Designing a minibinder for immunity protein Imm1

The target is immunity protein Imm1 from Micromonosporaceae, possibly a single domain of it: MSYVVTWGRGNRRPGSTIAEVDTALNDAAASGVPQVVGIYPPQHLAGDASPWDAPLPPALQIGVGHPDRSFVLWLGPEGGIGVEADAPPWPDGTPDIAFDYGGDAVFAGPDRARVTPDTARQAAREFVRTGQRPTCVQWTSDQ

The starting binder is: SLLPDEFPEVEEEEDDPVVTYYFPFIADGKIRRLRVEYDKEENTALPYVESNSEKELAAKAIKYIKERN

Predicted structure:
Amino acid sequence: MSYVVTWGRGNRRPGSTIAEVDTALNDAAASGVPQVVGIYPPQHLAGDASPWDAPLPPALQIGVGHPDRSFVLWLGPEGGIGVEADAPPWPDGTPDIAFDYGGDAVFAGPDRARVTPDTARQAAREFVRTGQRPTCVQWTSDQ
Amino acid sequence: SLLPDEFPEVEEEEDDPVVTYYFPFIADGKIRRLRVEYDKEENTALPYVESNSEKELAAKAIKYIKERN
Repeated sequence: MSYVVTWGRGNRRPGSTIAEVDTALNDAAASGVPQVVGIYPPQHLAGDASPWDAPLPPALQIGVGHPDRSFVLWLGPEGGIGVEADAPPWPDGTPDIAFDYGGDAVFAGPDRARVTPDTARQAAREFVRTGQRPTCVQWTSDQ
Repeated sequence: SLLPDEFPEVEEEEDDPVVTYYFPFIADGKIRRLRVEYDKEENTALPYVESNSEKELAAKAIKYIKERN
């Protein structure tokens, strides 16, 4: 499958192989703040696509760059937020994590930031290899 | 959570081919904005969705942008 890895403002990298994904994710993690990284088929970026004319292929978003917590969002059939069964519990009083998303902050708390950074990477690698919703995490509603 | 009939807020700068659109919608009783970055030179749109349910809103937003450009 051919994917584009995006983060911040204007970062677009190839994401068709595990090596390409790892390189892009390392660069996003080194950007200095936690990032929302999108792994999109090119059709997500085309201005002409319509879900009613042809359903968009699935995509994945993950958090990158926070030392302890990340998230996985499935943009495909059934949707979902990735859940890591053995992730440490959210510490009491810990604020939601800010991830940069195209220059704005989005916040991920205990209901969304439910994986470790290593697990989010595994989900990204599995998605690029399979084109399917990753099986390395459990899934719950994204609403 | 349909896009309202209101016009989106538009941000653009000279010498930047990317035009940013903000589409208001209601989620969980609050007004939120769907951000879409449209690159006039590449004719590409990047919608900043935060859940799978927002993909239909993104498609409508992209259609709005394409009809004006």

Every structure and outcome here is a computed prediction, and none rests on a binding measurement.

1. How would S51E, N52P and E56L together change the interaction with the target? In the binder, loop residue S51 grazes target L73, L75, D142 and Q143, while helix residue E56 has no steady partner. N52, in the same helix, rests on target L75 and G79 and hydrogen-bonds with G76 and D142. The mutations are predicted to weaken the interaction, and no reliable pose emerges. Proline cannot donate hydrogen bonds, and glutamate may be repelled by target D142, but neither can be singled out. The starting design remains the parent sequence, the best so far.

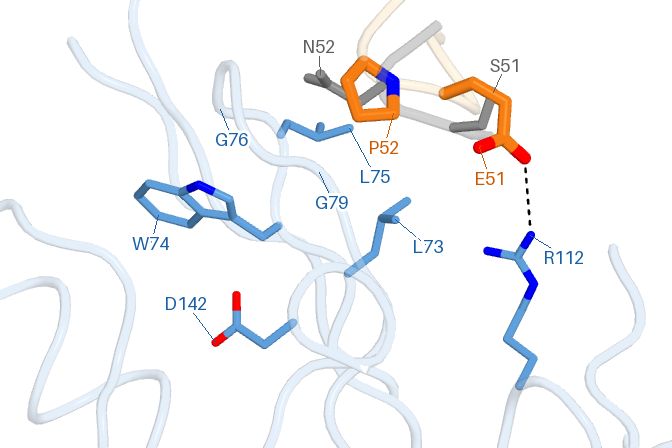
N52P and S51E are shown near target L75, G76 and D142, with old side chains gray, new ones orange and target residues blue. Here and below, any dashes link polar atoms that lie close in one sampled model; the text follows the consensus of the predictions, so the two can differ.

2. Is E50Y an improvement over the parent sequence? Binder loop residue E50 hydrogen-bonds to target R112 through its backbone alone. Yes, it is a predicted improvement, and it is carried forward. Tyrosine keeps that bond, lies against target F71, Y101, V106, F107 and R112, and hydrogen-bonds to the F107 backbone. The ring probably fills a largely nonpolar site that glutamate left unused. Elsewhere, binder R33 replaces R35 in a salt bridge with target D104, and binder N52 rearranges its hydrogen bonds.

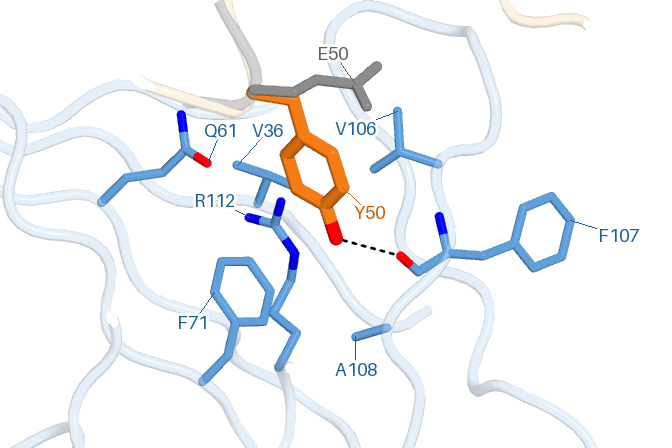
E50Y is shown among target F71, V106, F107 and R112.

3. Does P47A raise, lower or preserve binding? P47 sits in the binder's fourth strand, against target W52. The mutation raises predicted binding and joins the parent sequence. Alanine still touches target W52, while binder R35 gains contact with target R9 and binder E37 bonds to the target's G10 backbone. Proline fits strands poorly, so a small, less constrained residue may let this one settle better.

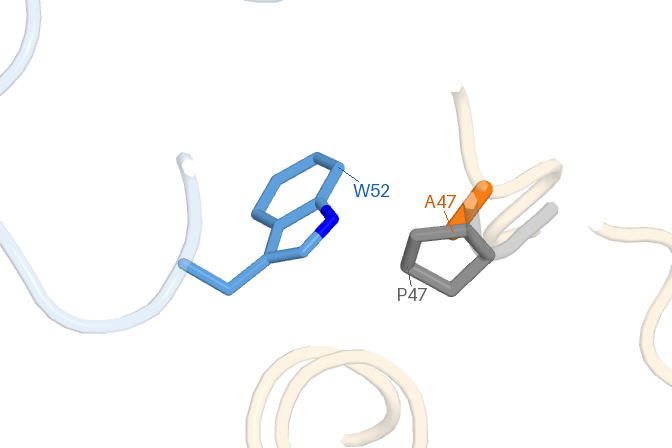
P47A is shown beside target W52.

4. How would N52F change the interaction? Binder N52 now leans on target L75 and hydrogen-bonds to the W74 backbone and to D142. The mutation is predicted to weaken it greatly and is dropped. Phenylalanine touches target L75, G76 and G79 and keeps the backbone bond to D142, but cannot make asparagine's side-chain hydrogen bonds. In this parent sequence, the added packing apparently fails to repay that loss.

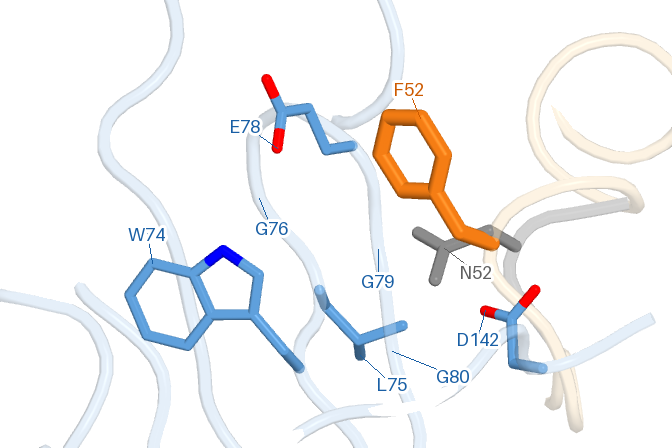
N52F is shown near target W74, L75, G79 and D142.

5. Is the variant with R33L, K55H and A58T an improvement? R33, in the binder's third strand, forms a salt bridge with target D104. In the binder's helix, K55 lies against target W52 and L75, and A58 against W52. No, it is a large predicted step backward, with no dependable pose, and is discarded. Leucine cannot keep the salt bridge, and threonine may crowd target W52, though the separate effects are unknown.

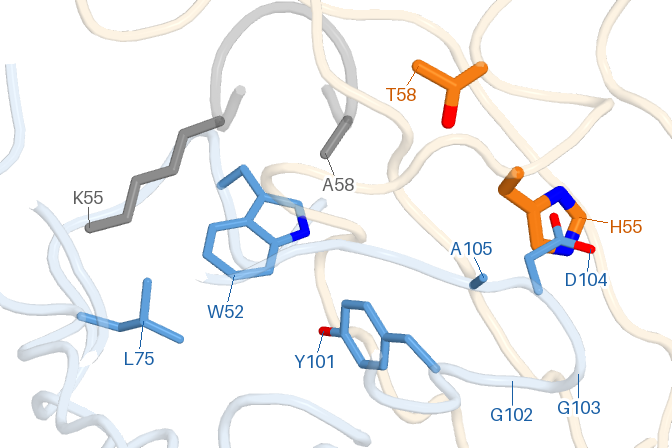
K55H and A58T are overlaid on the parent sequence's pose near target W52 and L75.

6. Do Y48F, Y50E and S53L together raise, lower or preserve binding? Binder strand residue Y48 rests on target Y101 and G102, Y50 fills the site around target V106, and helix residue S53 brushes target Q143. They sharply lower predicted binding, leave the pose uncertain and are not kept. Y50E reverses the gain of round 2 and probably contributes, but the other mutations may also cost something.

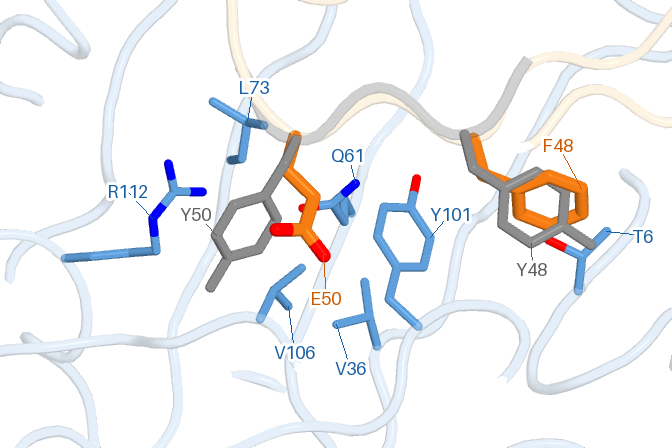
Y50E and Y48F are overlaid on the parent sequence's pose near target Y101, V106 and R112.

7. How would V49A change the interaction? Binder loop residue V49 nestles against target W52 and L75, and its backbone hydrogen-bonds to target Q61 and Y101. The mutation is expected to weaken it severely and is dropped. No convincing pose is found. Alanine could make the same backbone bonds, so valine's nonpolar bulk is probably what holds this segment in place.

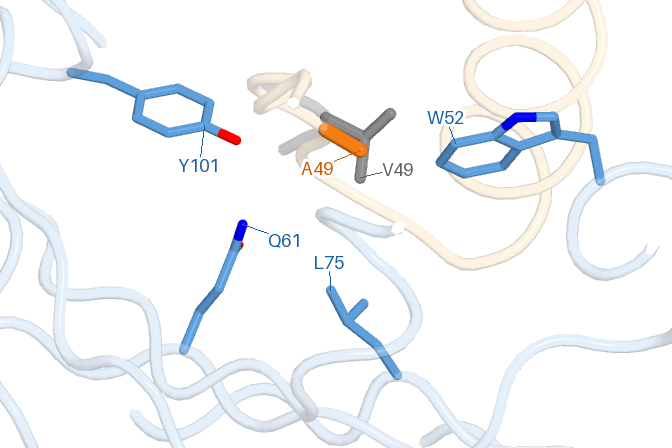
V49A is shown with target W52, Q61, L75 and Y101.

8. Is N43I an improvement? N43, in the binder's fourth strand, only skims target G47 and D48. No, it is predicted to be far worse, without a reliable pose, so the parent sequence stands. Such light contacts do not explain the result. Asparagine may support a local backbone shape that isoleucine resists.

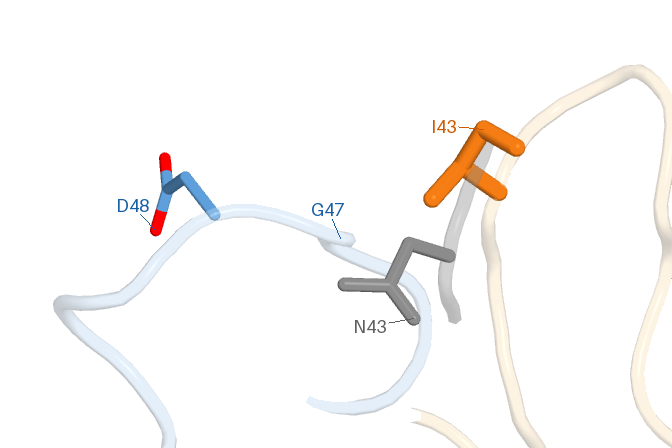
N43I is shown beside target G47 and D48.

9. Do A45F, N52F and K55S together raise, lower or preserve binding? Binder strand residue A45 lightly touches target H44, L45 and P51. Binder N52 hydrogen-bonds to target W74 and D142 and rests on L75, while binder K55 lies against target W52 and L75. They raise predicted binding, and all three enter the parent sequence. The pose shifts. Binder F45 pairs backbones with target L45 and rests on A46, binder F52 spreads across target P55, L75, G76, P77 and G79, and binder S55 makes only faint contact. Binder T44 gains a hydrogen bond to target R12, and binder R35 takes back the salt bridge with target D104, while the binder's E11 and Y22 lose their links to target R9. Since N52F alone did badly in round 4, its effect evidently depends on its companions. The smaller serine may make room for the ring, but no single mutation can claim the gain.

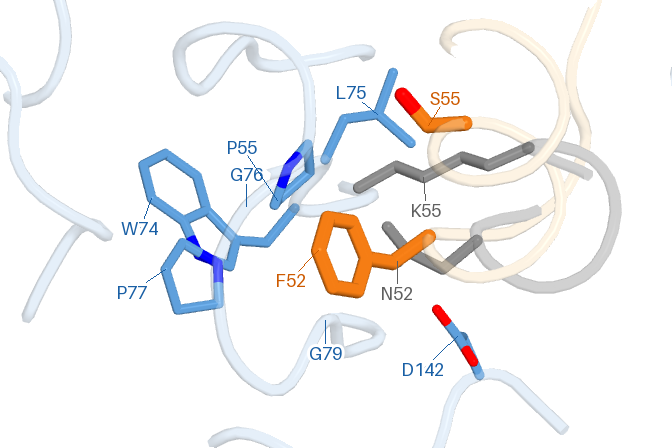
N52F and K55S are shown near target P55, L75, G76 and P77.

10. How would T44S change the interaction? Binder strand residue T44 hydrogen-bonds to target R12 and presses on target L45. The mutation is predicted to weaken it and is not kept. Serine retains the hydrogen bond but loses the contact with target L45, suggesting that threonine's methyl group matters.

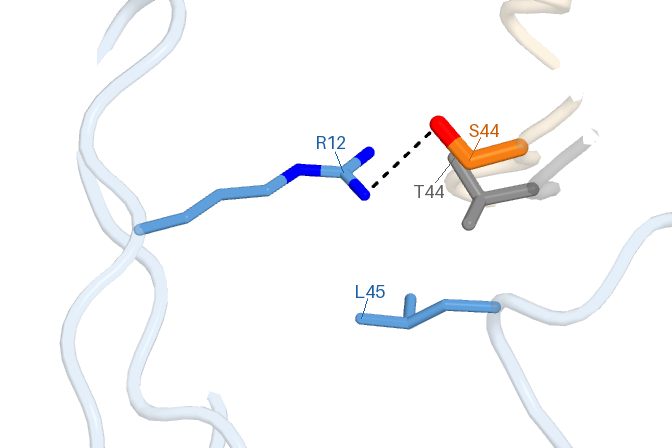
T44S is shown with target R12 and L45.

11. Is T44K an improvement? It replaces the same binder threonine, with its hydrogen bond to target R12 and its packing against L45. No, it is a major predicted setback with no dependable pose, and T44 stays. Lysine would bring a long, positive side chain near the target's arginine. Together with round 10, this suggests a need for both a hydroxyl and compact nonpolar bulk.

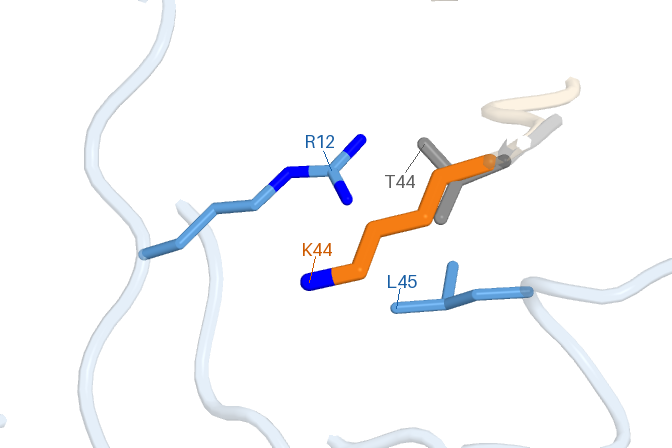
T44K is overlaid on the parent sequence's pose beside target R12 and L45.

12. Does F45I raise, lower or preserve binding? Binder F45 rests on target A46 and pairs backbones with target L45. The mutation greatly lowers predicted binding and is dropped. Isoleucine keeps the pairing but touches target G47 instead of A46. Binder N43 gains a backbone bond to target G47, while binder T44, S51 and K66 lose interactions with target L45, D142 and G47, respectively. The flat ring may seat the strand in a way that a branched side chain cannot.

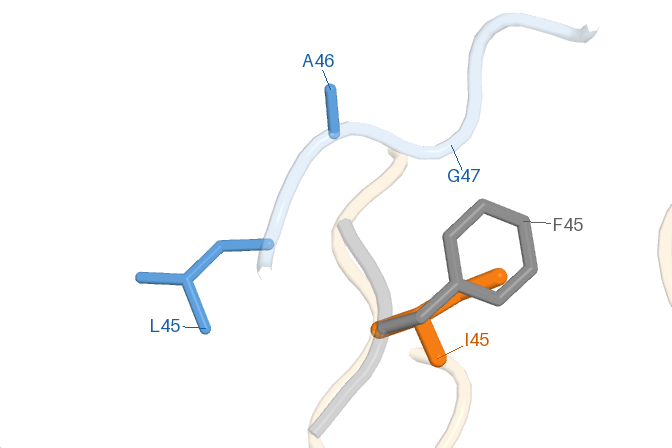
F45I is shown against target L45, A46 and G47.

13. How would N43Q, L46F and Y48D together change the interaction? Along the binder's fourth strand, N43 brushes target L45 and A46, L46 rests on target Y40, and Y48 covers target Y101 and G102. They are predicted to weaken it drastically, leaving no clear pose, and are discarded. Aspartate puts a charge where a ring packed, and phenylalanine may crowd target Y40, but this round cannot separate the causes.

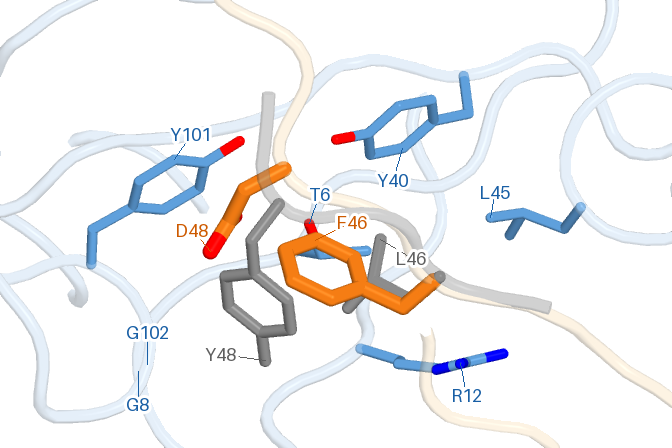
Y48D and L46F are overlaid on the parent sequence's pose near target Y40, Y101 and G102.

14. Is F52L an improvement? From the binder's helix, F52 covers target P55, L75, G76, P77 and G79, with a backbone bond to D142. No, it is a predicted step backward, and F52 stays. Leucine keeps the other contacts but no longer reaches target P55 or P77. In the shifted pose, the broader ring seems to earn its place by reaching these prolines.

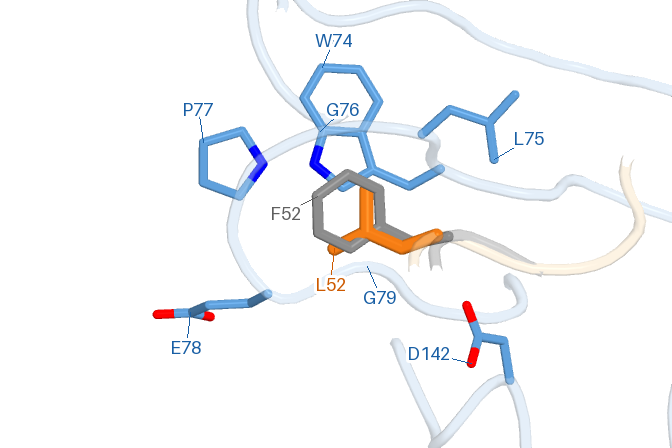
F52L is shown near target L75, G76, P77 and G79.

15. Does A47K raise, lower or preserve binding? Binder strand residue A47 now makes only glancing contact with target Y40 and Y101. The mutation lowers predicted binding steeply, gives no reliable pose and is dropped. Alanine has outdone both proline and lysine, so this spot may have little room for a long, charged side chain.

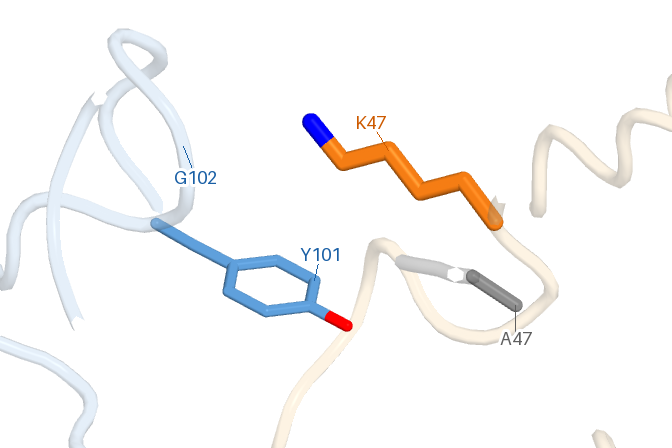
A47K is shown near target Y101 and G102.

16. How would F52D, S55F and E56Q together change the interaction? In the binder's helix, F52 spans the target's P55 and the loop around P77, S55 skims target H44, L56 and L75, and E56 grazes target P55. They are predicted to weaken it greatly, and none is kept. Binder D52 hydrogen-bonds to the target's G76 backbone but loses P55, P77, G79 and D142. Binder F55 settles against target H44, L56, A59 and L75, while Q56 stays peripheral. Binder Y50 also loses its bond to target R112. The new ring apparently cannot offset these losses, though no mutation is isolated.

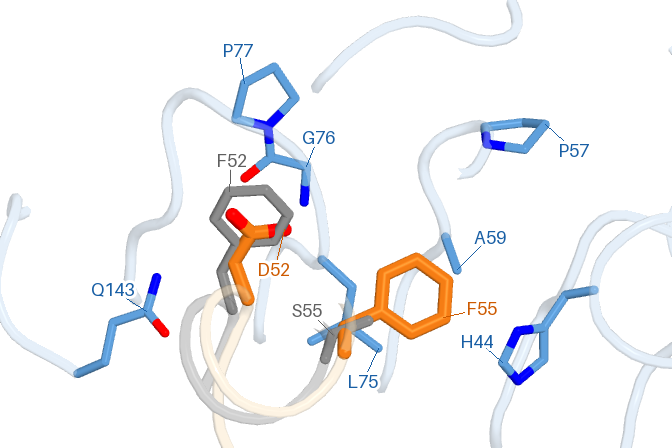
F52D and S55F are shown near target H44, A59, L75 and G76.

17. Is Y50V an improvement? Binder Y50 lies against target Y101 and V106, and its backbone bonds to R112. No, it is predicted to be much worse, and Y50 stays. Valine touches only target Y101. Binder S51 and F52 both lose hold of target D142, although binder A59 gains contact with target P51. Nonpolar character alone seems insufficient here, and tyrosine's reach probably anchors the neighbouring residues too.

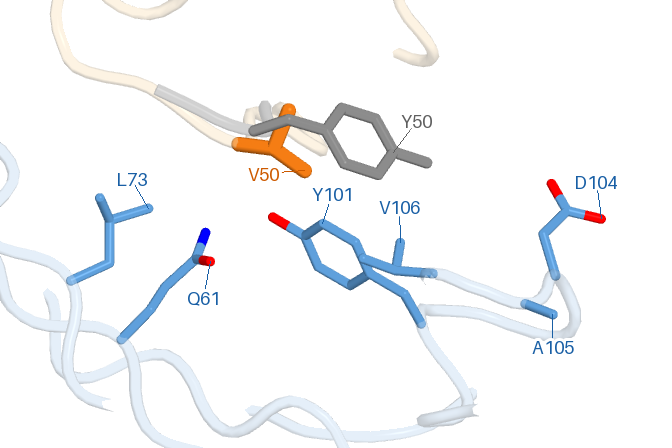
Y50V is shown with target Q61, Y101 and V106.

The best design comes from round 9 and carries A45F, P47A, E50Y, N52F and K55S. It is predicted to bind far better than the starting design, and its interface is modelled with confidence.

Its sequence is: SLLPDEFPEVEEEEDDPVVTYYFPFIADGKIRRLRVEYDKEENTFLAYVYSFSESELAAKAIKYIKERN

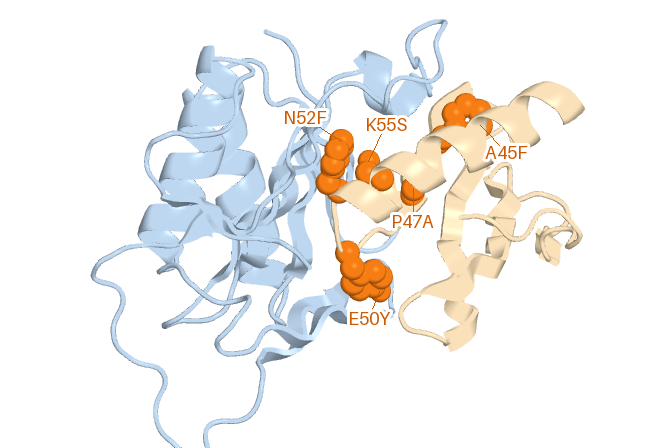
The final complex shows the target in pale blue and the binder in pale orange, with side chains that differ from the start as orange spheres.

The predictions favor an interface carried by binder positions 44 to 52, running from a strand through a loop into the helix. They favor threonine at 44 for target R12 and L45, phenylalanine at 45 over target A46, and a small alanine at 47. In the loop, they favor valine at 49 against target L75 and tyrosine at 50 against target Y101 and V106. Phenylalanine at 52 suits target P55 and P77, but is favored only in the design that also has F45 and S55.

Binder L46 and Y48 cover target Y40 and Y101, though neither was changed alone. Around the edges, binder R35 and K63 form salt bridges with target D104 and D53, and binder I62 and K66 rest on target G47.

The predictions argue against shrinking binder positions 44, 49 or 50, trading the final rings at 45 or 52 for branched side chains, and placing lysine at 44 or 47. They also disfavor isoleucine at 43, where the asparagine appears to matter despite scarcely touching the target.